The target is the putative sigma-54 modulation protein from Vibrio caribbeanicus.

Target sequence: MKINITGKNIEVTSAIRTHIESKFKKLEKWQADIISCQTSFCEEPNKQKKFEAIITVPKGQLFASAVNDDLYIAVNEVEQKLERQLNKLRHKPEARRTDKPELFEETE

Starting binder, a nanobody numbered sequentially along its chain: QVQLVESGGGLVQAGGSLRLSCAASGSSFRLLSVGWYRQAPGKQRELVAVIFSNGLTAYADSVEGRSTISSDNAKNTVYLQLSSLKPEDTAVYYCNALLADRRSSGLYYSYWGQGTQVTVSS

The predicted pose of the binder on its target:
Amino acid sequence: MKINITGKNIEVTSAIRTHIESKFKKLEKWQADIISCQTSFCEEPNKQKKFEAIITVPKGQLFASAVNDDLYIAVNEVEQKLERQLNKLRHKPEARRTDKPELFEETE
Amino acid sequence: QVQLVESGGGLVQAGGSLRLSCAASGSSFRLLSVGWYRQAPGKQRELVAVIFSNGLTAYADSVEGRSTISSDNAKNTVYLQLSSLKPEDTAVYYCNALLADRRSSGLYYSYWGQGTQVTVSS
Repeated sequence: MKINITGKNIEVTSAIRTHIESKFKKLEKWQADIISCQTSFCEEPNKQKKFEAIITVPKGQLFASAVNDDLYIAVNEVEQKLERQLNKLRHKPEARRTDKPELFEETE
Repeated sequence: QVQLVESGGGLVQAGGSLRLSCAASGSSFRLLSVGWYRQAPGKQRELVAVIFSNGLTAYADSVEGRSTISSDNAKNTVYLQLSSLKPEDTAVYYCNALLADRRSSGLYYSYWGQGTQVTVSS
């Protein structure tokens, strides 16, 4: 799975890249459904690290984010949130077009 | 409430161009991405292009360098430029916006527009 990784004012080191790629391997069981995986880092106030990911699938787009002192922990949390959302999407009976927005929870 | 309005569709001859617009109105949400999808009669909806809030873009192979997605954040509008149009590009085009709730970090929303028809004649 190809993962795009962008840092806003944070250097994307090879160690961080390897960690993201290793953790996101769990998402490969949905690889046939995943069109793109975009991830980004930024530094929040008080030196907290924010990691975000957007997964594009044929049915739409999924999002997860996490904030932690430890960027590596934030990556793990995002991967877990995405895995749960992808599992829910697989069991959803059909994609719906409606005037009403679809609300999603990232889960704790 | 957020609404998405697509515009710019219409009838065009093969080889022609159109620019589609997706305008978002009012919200306290942070825009994460906008995707353009299309659905031809009797076919499944497919991705055309997506733009992310960081400026990165991705395109479906079916539009092979014949499309450009861009944004005007001041107008909360995303554009899809289609060029070298073919009859197989005939479809209803929809935008899908992904929005994070600024007040609650645990929630996000997926909004679909109502669609704009693109018809390419031979």

All structures and binding effects described here are computed estimates, and only experiments could confirm them.

The first trial makes the replacement G106→D in the binder's CDR3, where the glycine forms a backbone hydrogen bond with target E106. The modelled interaction is essentially unchanged, and the starting design is kept. The aspartate preserves that bond and adds a salt bridge to K81 on a target helix, but binder Y108 loses its packing against target E106, which may offset the gain.

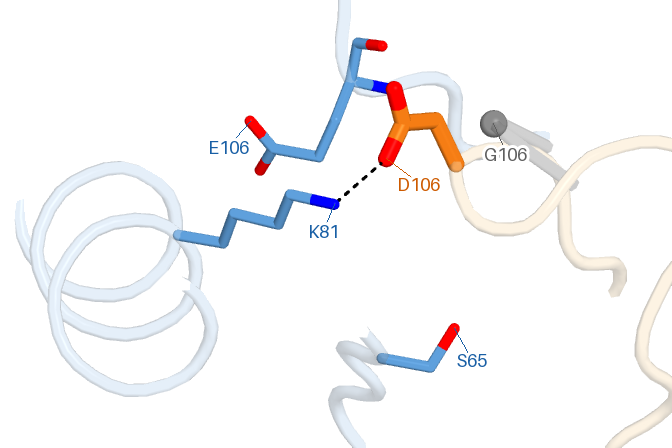
G106→D is shown near target S65, K81 and E106, with the old side chain gray, the new one orange and target residues blue. The close-ups each come from a single predicted structure, whose polar contacts are dashed; the description keeps to bonds found in a majority of the models.

The second trial combines R30→K in CDR1 with Y108→L in CDR3. R30 forms a salt bridge with target E52, close to the like charge of K50, while binder Y108 lies against target L62, F63, Q85, F104 and E106 and hydrogen-bonds to Q85 and the backbones of F63 and F104. The modelled interaction gets much weaker, and the pair is dropped. No reliable pose emerges, so the loss of either the arginine's reach or the aromatic ring could be responsible.

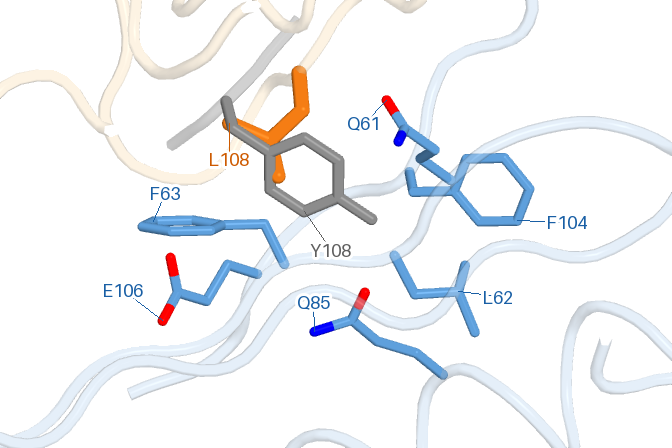
Y108→L is shown among target L62, F63, Q85 and F104.

In the third trial, Y108→F removes only the hydroxyl from the tyrosine that bonds to target Q85 and F63. The modelled interaction holds steady, and tyrosine stays. Phenylalanine gives up those hydrogen bonds but packs against target Q61, L62, F63 and F104, while binder Y37 gains a hydrogen bond to target T56. The hydroxyl therefore appears dispensable when the ring remains.

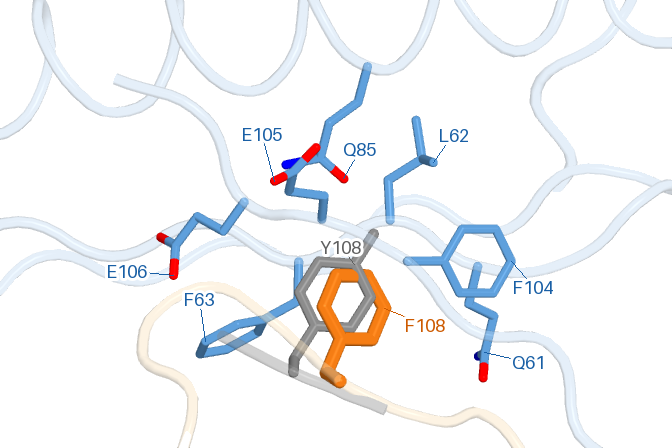
Y108→F is shown beside target Q61, L62, F63, Q85 and F104.

The fourth trial alters CDR1 with S33→P and G35→R. The serine hydrogen-bonds to target Q61, which the glycine only grazes. A much weaker modelled interaction results, with no dependable pose, and neither replacement is kept. Proline may distort the backbone, or arginine may not fit a space previously occupied by glycine.

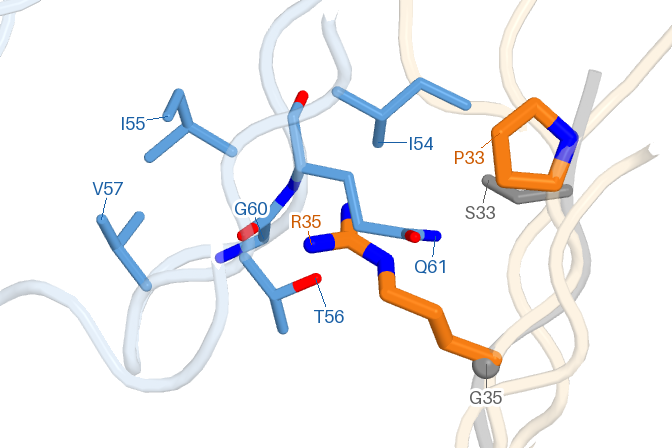
S33→P and G35→R are laid onto the earlier design's pose near target I54, T56 and Q61.

The fifth trial, S33→A, takes away the same serine's means of bonding to target Q61. This makes little difference to the modelled interaction and is not carried forward. Alanine lightly touches target I54, and binder F52 gains packing against target E52, suggesting that the hydrogen bond can be spared if the side chain stays small.

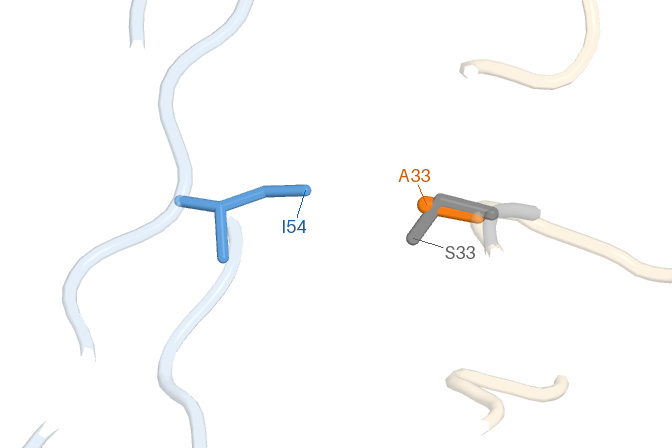
S33→A is shown near target I54, with the old binder laid onto the new pose.

The sixth trial pairs S33→Q, again facing target Q61, with S110→R in CDR3. Binder S110 shares a backbone hydrogen bond with target E102 and rests against F104. The modelled interaction weakens sharply, so both serines remain. The complex cannot be placed with confidence; crowding by either longer side chain is plausible.

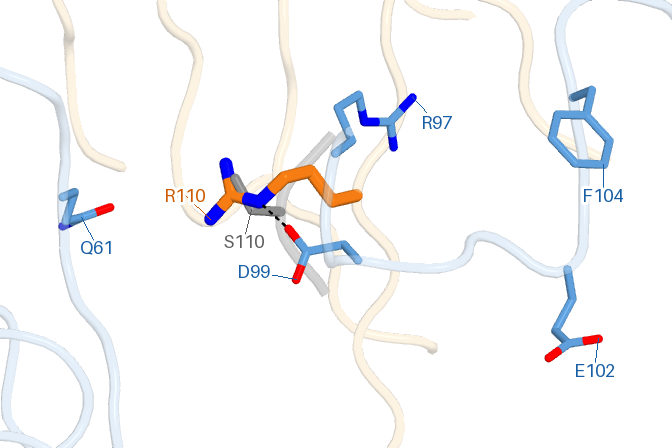
S110→R is shown with target Q61, R97, D99, E102 and F104.

In the seventh trial, L98→D accompanies Y108→F. The CDR3 leucine sits against I54, Q61 and F63 on the target's strands, and the tyrosine also touches F63. The modelled interaction becomes far weaker, no trustworthy pose is found, and the variant is discarded. Since Y108→F alone is tolerated, aspartate is the likelier cause, presumably because burying a charge against isoleucine and phenylalanine is costly.

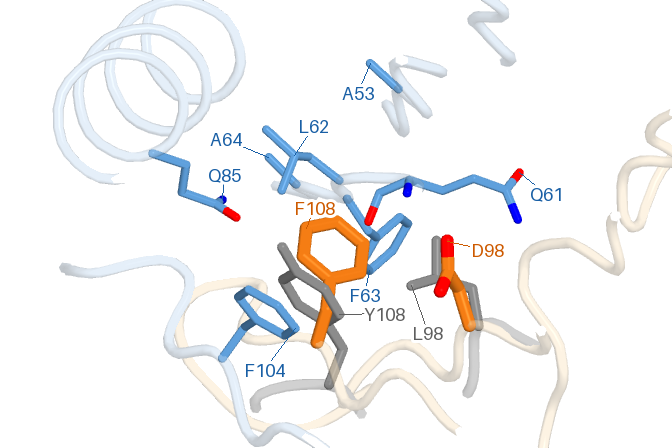
L98→D and Y108→F are laid onto the earlier design's pose near target Q61, L62 and F63.

The eighth trial makes L107→M, at a CDR3 leucine that contacts L103 and E105 in the target's C-terminal tail. The modelled interaction stays about level, and leucine is retained. Methionine, similarly hydrophobic, touches the same residues and seems an adequate substitute, although binder L98 and Y109 lose contact with target F63 and P101, respectively.

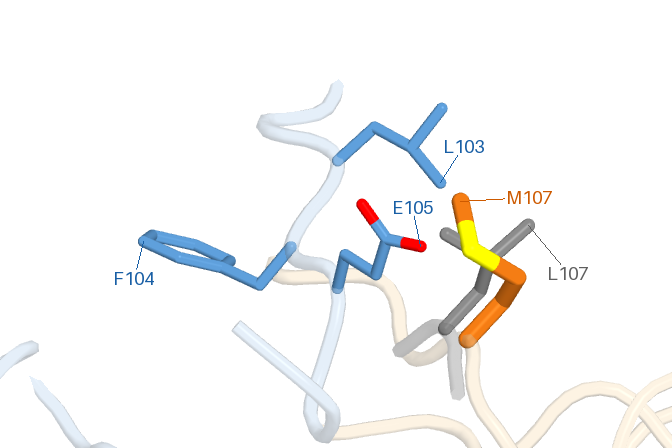
L107→M is shown beside target L103, F104 and E105.

The ninth trial introduces two acids, Y108→E and S110→D, replacing the ring that lies on target L62 and F63 and the serine next to target E102 and F104. The modelled interaction gets weaker, and the pair is set aside. With the pose uncertain, the cause can only be inferred: aromatic packing is removed, and the new charges may repel the target's glutamate-rich tail.

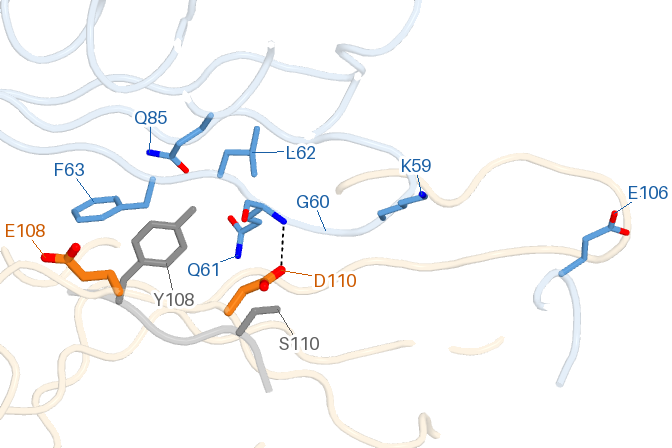
Y108→E and S110→D are shown near target Q61, L62, F63, Q85 and E106.

The tenth trial joins V50→S in CDR2 to L98→Y. The valine just reaches target T56 and Q61, and the leucine packs against target I54, Q61 and F63. The result is a weaker modelled interaction without a reliable pose, so the starting design stands. Tyrosine may be too bulky here, or serine may remove useful nonpolar support.

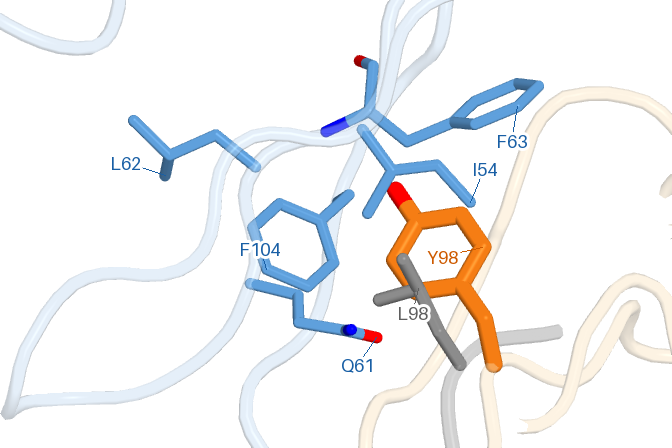
L98→Y is shown among target I54, Q61, L62 and F63.

The eleventh trial tests G106→Y, at the glycine bonded to the backbone of target E106, together with Y108→I, at the ring against target L62, F63 and Q85. The modelled interaction is far weaker, and both are rejected. No convincing pose is available, but the result fits a preference for an aromatic residue at binder position 108, though added bulk at 106 could also contribute.

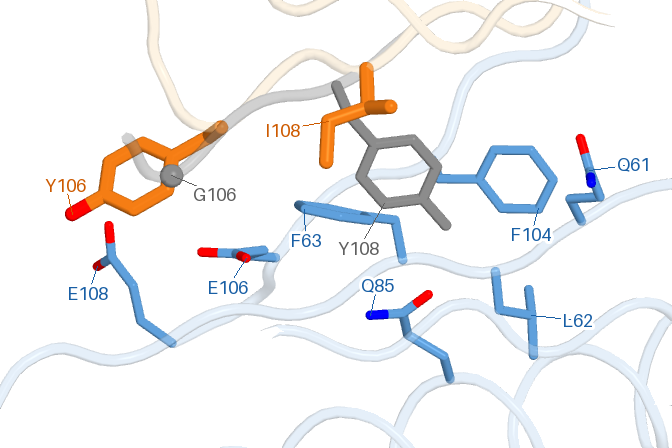
G106→Y and Y108→I are shown near target L62, F63, Q85, E106 and E108.

The twelfth trial makes F52→Y and L56→N in CDR2. The phenylalanine packs against target Q38 and I54, while the leucine only brushes target T6 and Q38. The modelled interaction gets stronger, making this the best design so far. Binder Y52 keeps the ring's packing and adds hydrogen bonds to target S36 and T56, and binder N56 bonds to target N4 and Q38. Both appear to suit the polar side chains on these strands, although their contributions cannot be separated.

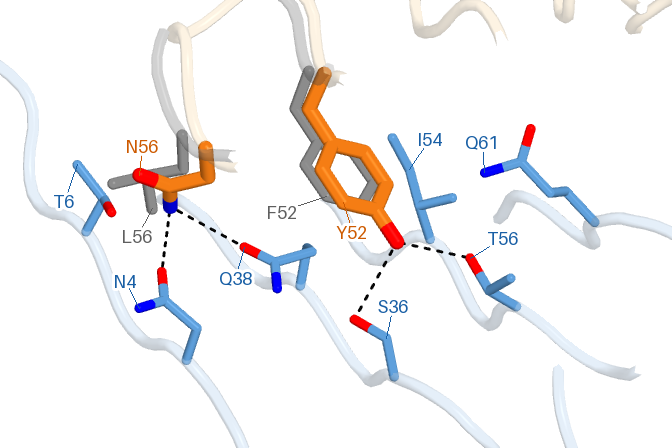
F52→Y and L56→N are shown against target N4, S36, Q38, I54 and T56.

Working from that design, the thirteenth trial makes G106→R at the glycine whose backbone bonds to target E106. There is no appreciable change in the modelled interaction, and arginine is not adopted. It exchanges that bond for packing against target E108. Elsewhere binder N96 gains a hydrogen bond to target Q61 while several packing contacts disappear, so gains and losses may cancel.

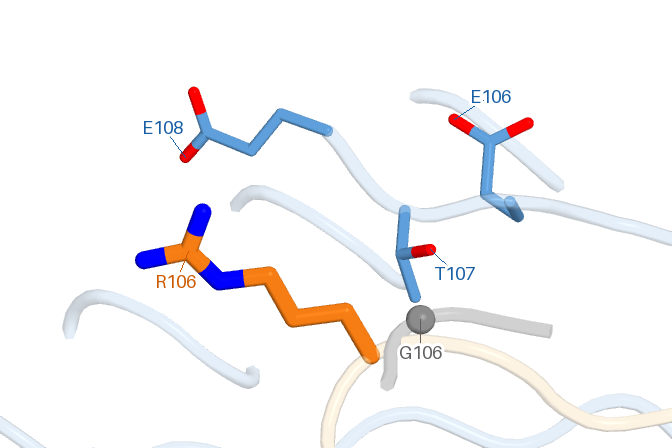
G106→R is shown beside target E106, T107 and E108.

In the fourteenth trial, L107→G removes the side chain resting on target L103 and E105. The modelled interaction strengthens, and glycine joins the best design so far. It scarcely touches target L103 and E106, binder G106 loses its backbone bond, and binder Y108 loses packing against target L62 and Q85. These contacts do not explain the gain; greater backbone freedom in CDR3 is one possibility.

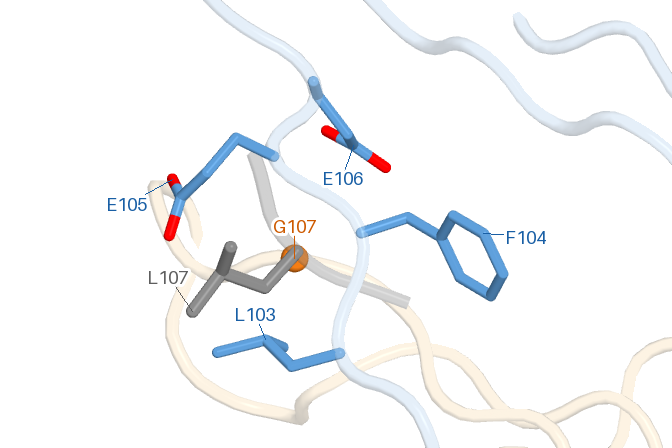
L107→G is shown near target L103, F104, E105 and E106.

The fifteenth trial combines N96→G and S110→T in CDR3. The asparagine makes marginal contact with target Q61, and the serine has a backbone hydrogen bond with target E102. A stronger modelled interaction follows, and both are carried forward. G96 has no persistent target contact and T110 only skims target P101 and E102, but binder Y108 regains its packing against target L62 and Q85. The benefit may thus be indirect, through better seating of the loop.

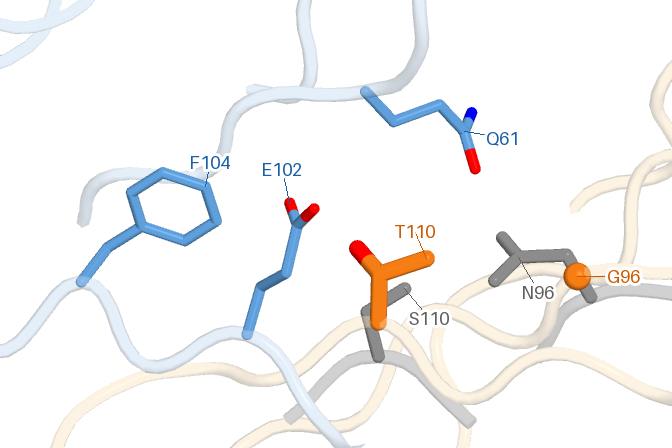
N96→G and S110→T are shown with target Q61, E102 and F104.

The sixteenth trial makes L32→M, at a CDR1 leucine lying on target I54 and F63, and N56→G, at the asparagine bonded to target Q38. The modelled interaction weakens relative to the best design so far, which is retained. Methionine keeps the leucine's partners, whereas glycine loses the hydrogen bond, and binder Y108 again loses packing against target L62 and Q85. The missing asparagine is a plausible cause, but methionine may also disturb the fit.

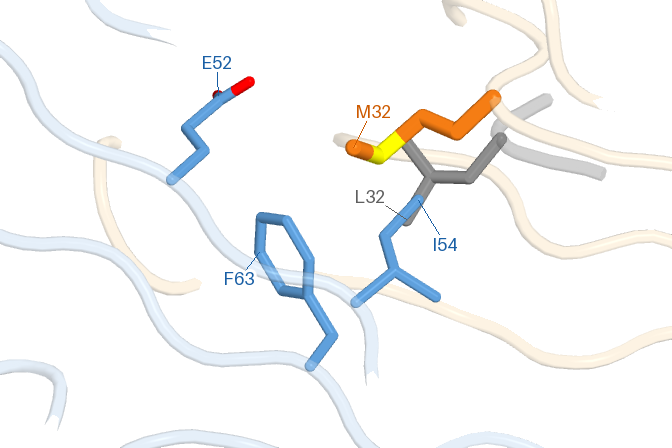
L32→M is shown beside target E52, I54 and F63.

The seventeenth trial pairs F29→G in CDR1 with G106→D; at this stage neither old residue contacts the target consistently. The modelled interaction gets stronger, and both enter the best design so far. The pose shifts, D106 packs against target K81 and forms a salt bridge with it, and binder Y108 and Y109 release target F104 and L103. G29 makes no steady contact. The charge pairing may help, but it brought no net gain in the first trial, so the altered loop or F29→G probably matters too.

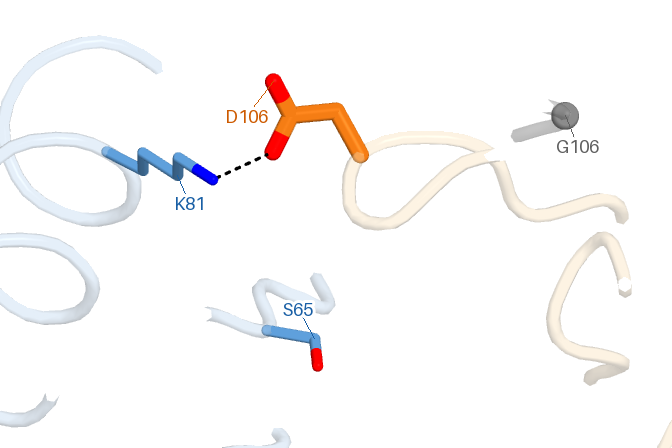
G106→D is shown near target S65 and K81, with the old binder laid onto the new pose.

The eighteenth trial makes A58→T in CDR2, where alanine is in slight contact with target I35 and S36. The modelled interaction remains much the same, and alanine stays. Threonine packs against target S36 and hydrogen-bonds to it, and a shift in pose brings binder Y37 and Q44 against target K59. The contacts do not reveal why these additions yield no benefit.

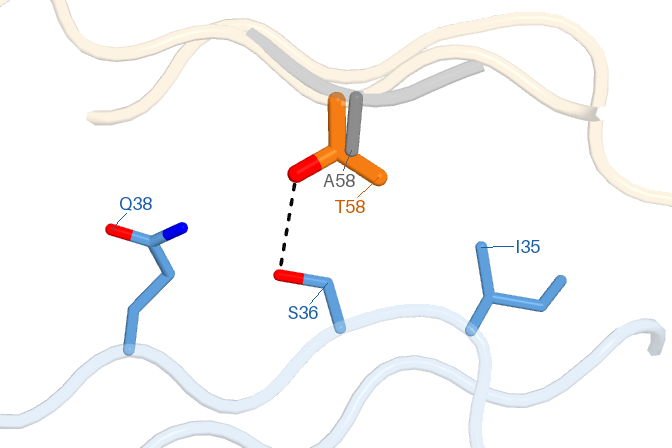
A58→T is shown beside target I35, S36 and Q38.

The best design overall comes from the seventeenth trial and carries F29→G, F52→Y, L56→N, N96→G, G106→D, L107→G and S110→T. Its modelled interaction is far stronger than that of the starting design, and its interface is predicted with confidence.

Final sequence: QVQLVESGGGLVQAGGSLRLSCAASGSSGRLLSVGWYRQAPGKQRELVAVIYSNGNTAYADSVEGRSTISSDNAKNTVYLQLSSLKPEDTAVYYCGALLADRRSSDGYYTYWGQGTQVTVSS

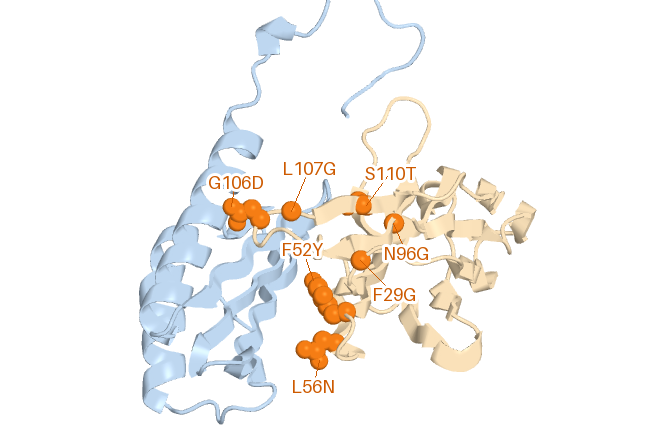
The whole final complex is shown with the target pale blue, the binder pale orange and side chains that differ from the start as orange spheres.

The predictions favor a binder that covers the target's strands and matches their chemistry patch by patch. Around target I54 and F63 this means nonpolar side chains, supplied by binder L32, L98 and A100, with an aromatic residue at 108 against target L62 and F63. Framework L47 and Y37 extend the contact to target I35, P58 and G60. The polar patch of target N4, S36, Q38 and T56 is best met by hydrogen-bonding side chains, here binder Y52 and N56. Binder R30 and D106 provide opposite charges for target E52 and K81.

Small residues suit binder positions 33, 96, 107 and 110, and close contact with the target's tail appears unnecessary, since it fades as the modelled interaction strengthens. The predictions argue against charge or extra bulk at binder position 98, loss of the ring at 108, loss of the asparagine at 56, and proline or long side chains around 33, 35 and 110. Each of these cautions rests on paired replacements, so none is established for a single position alone.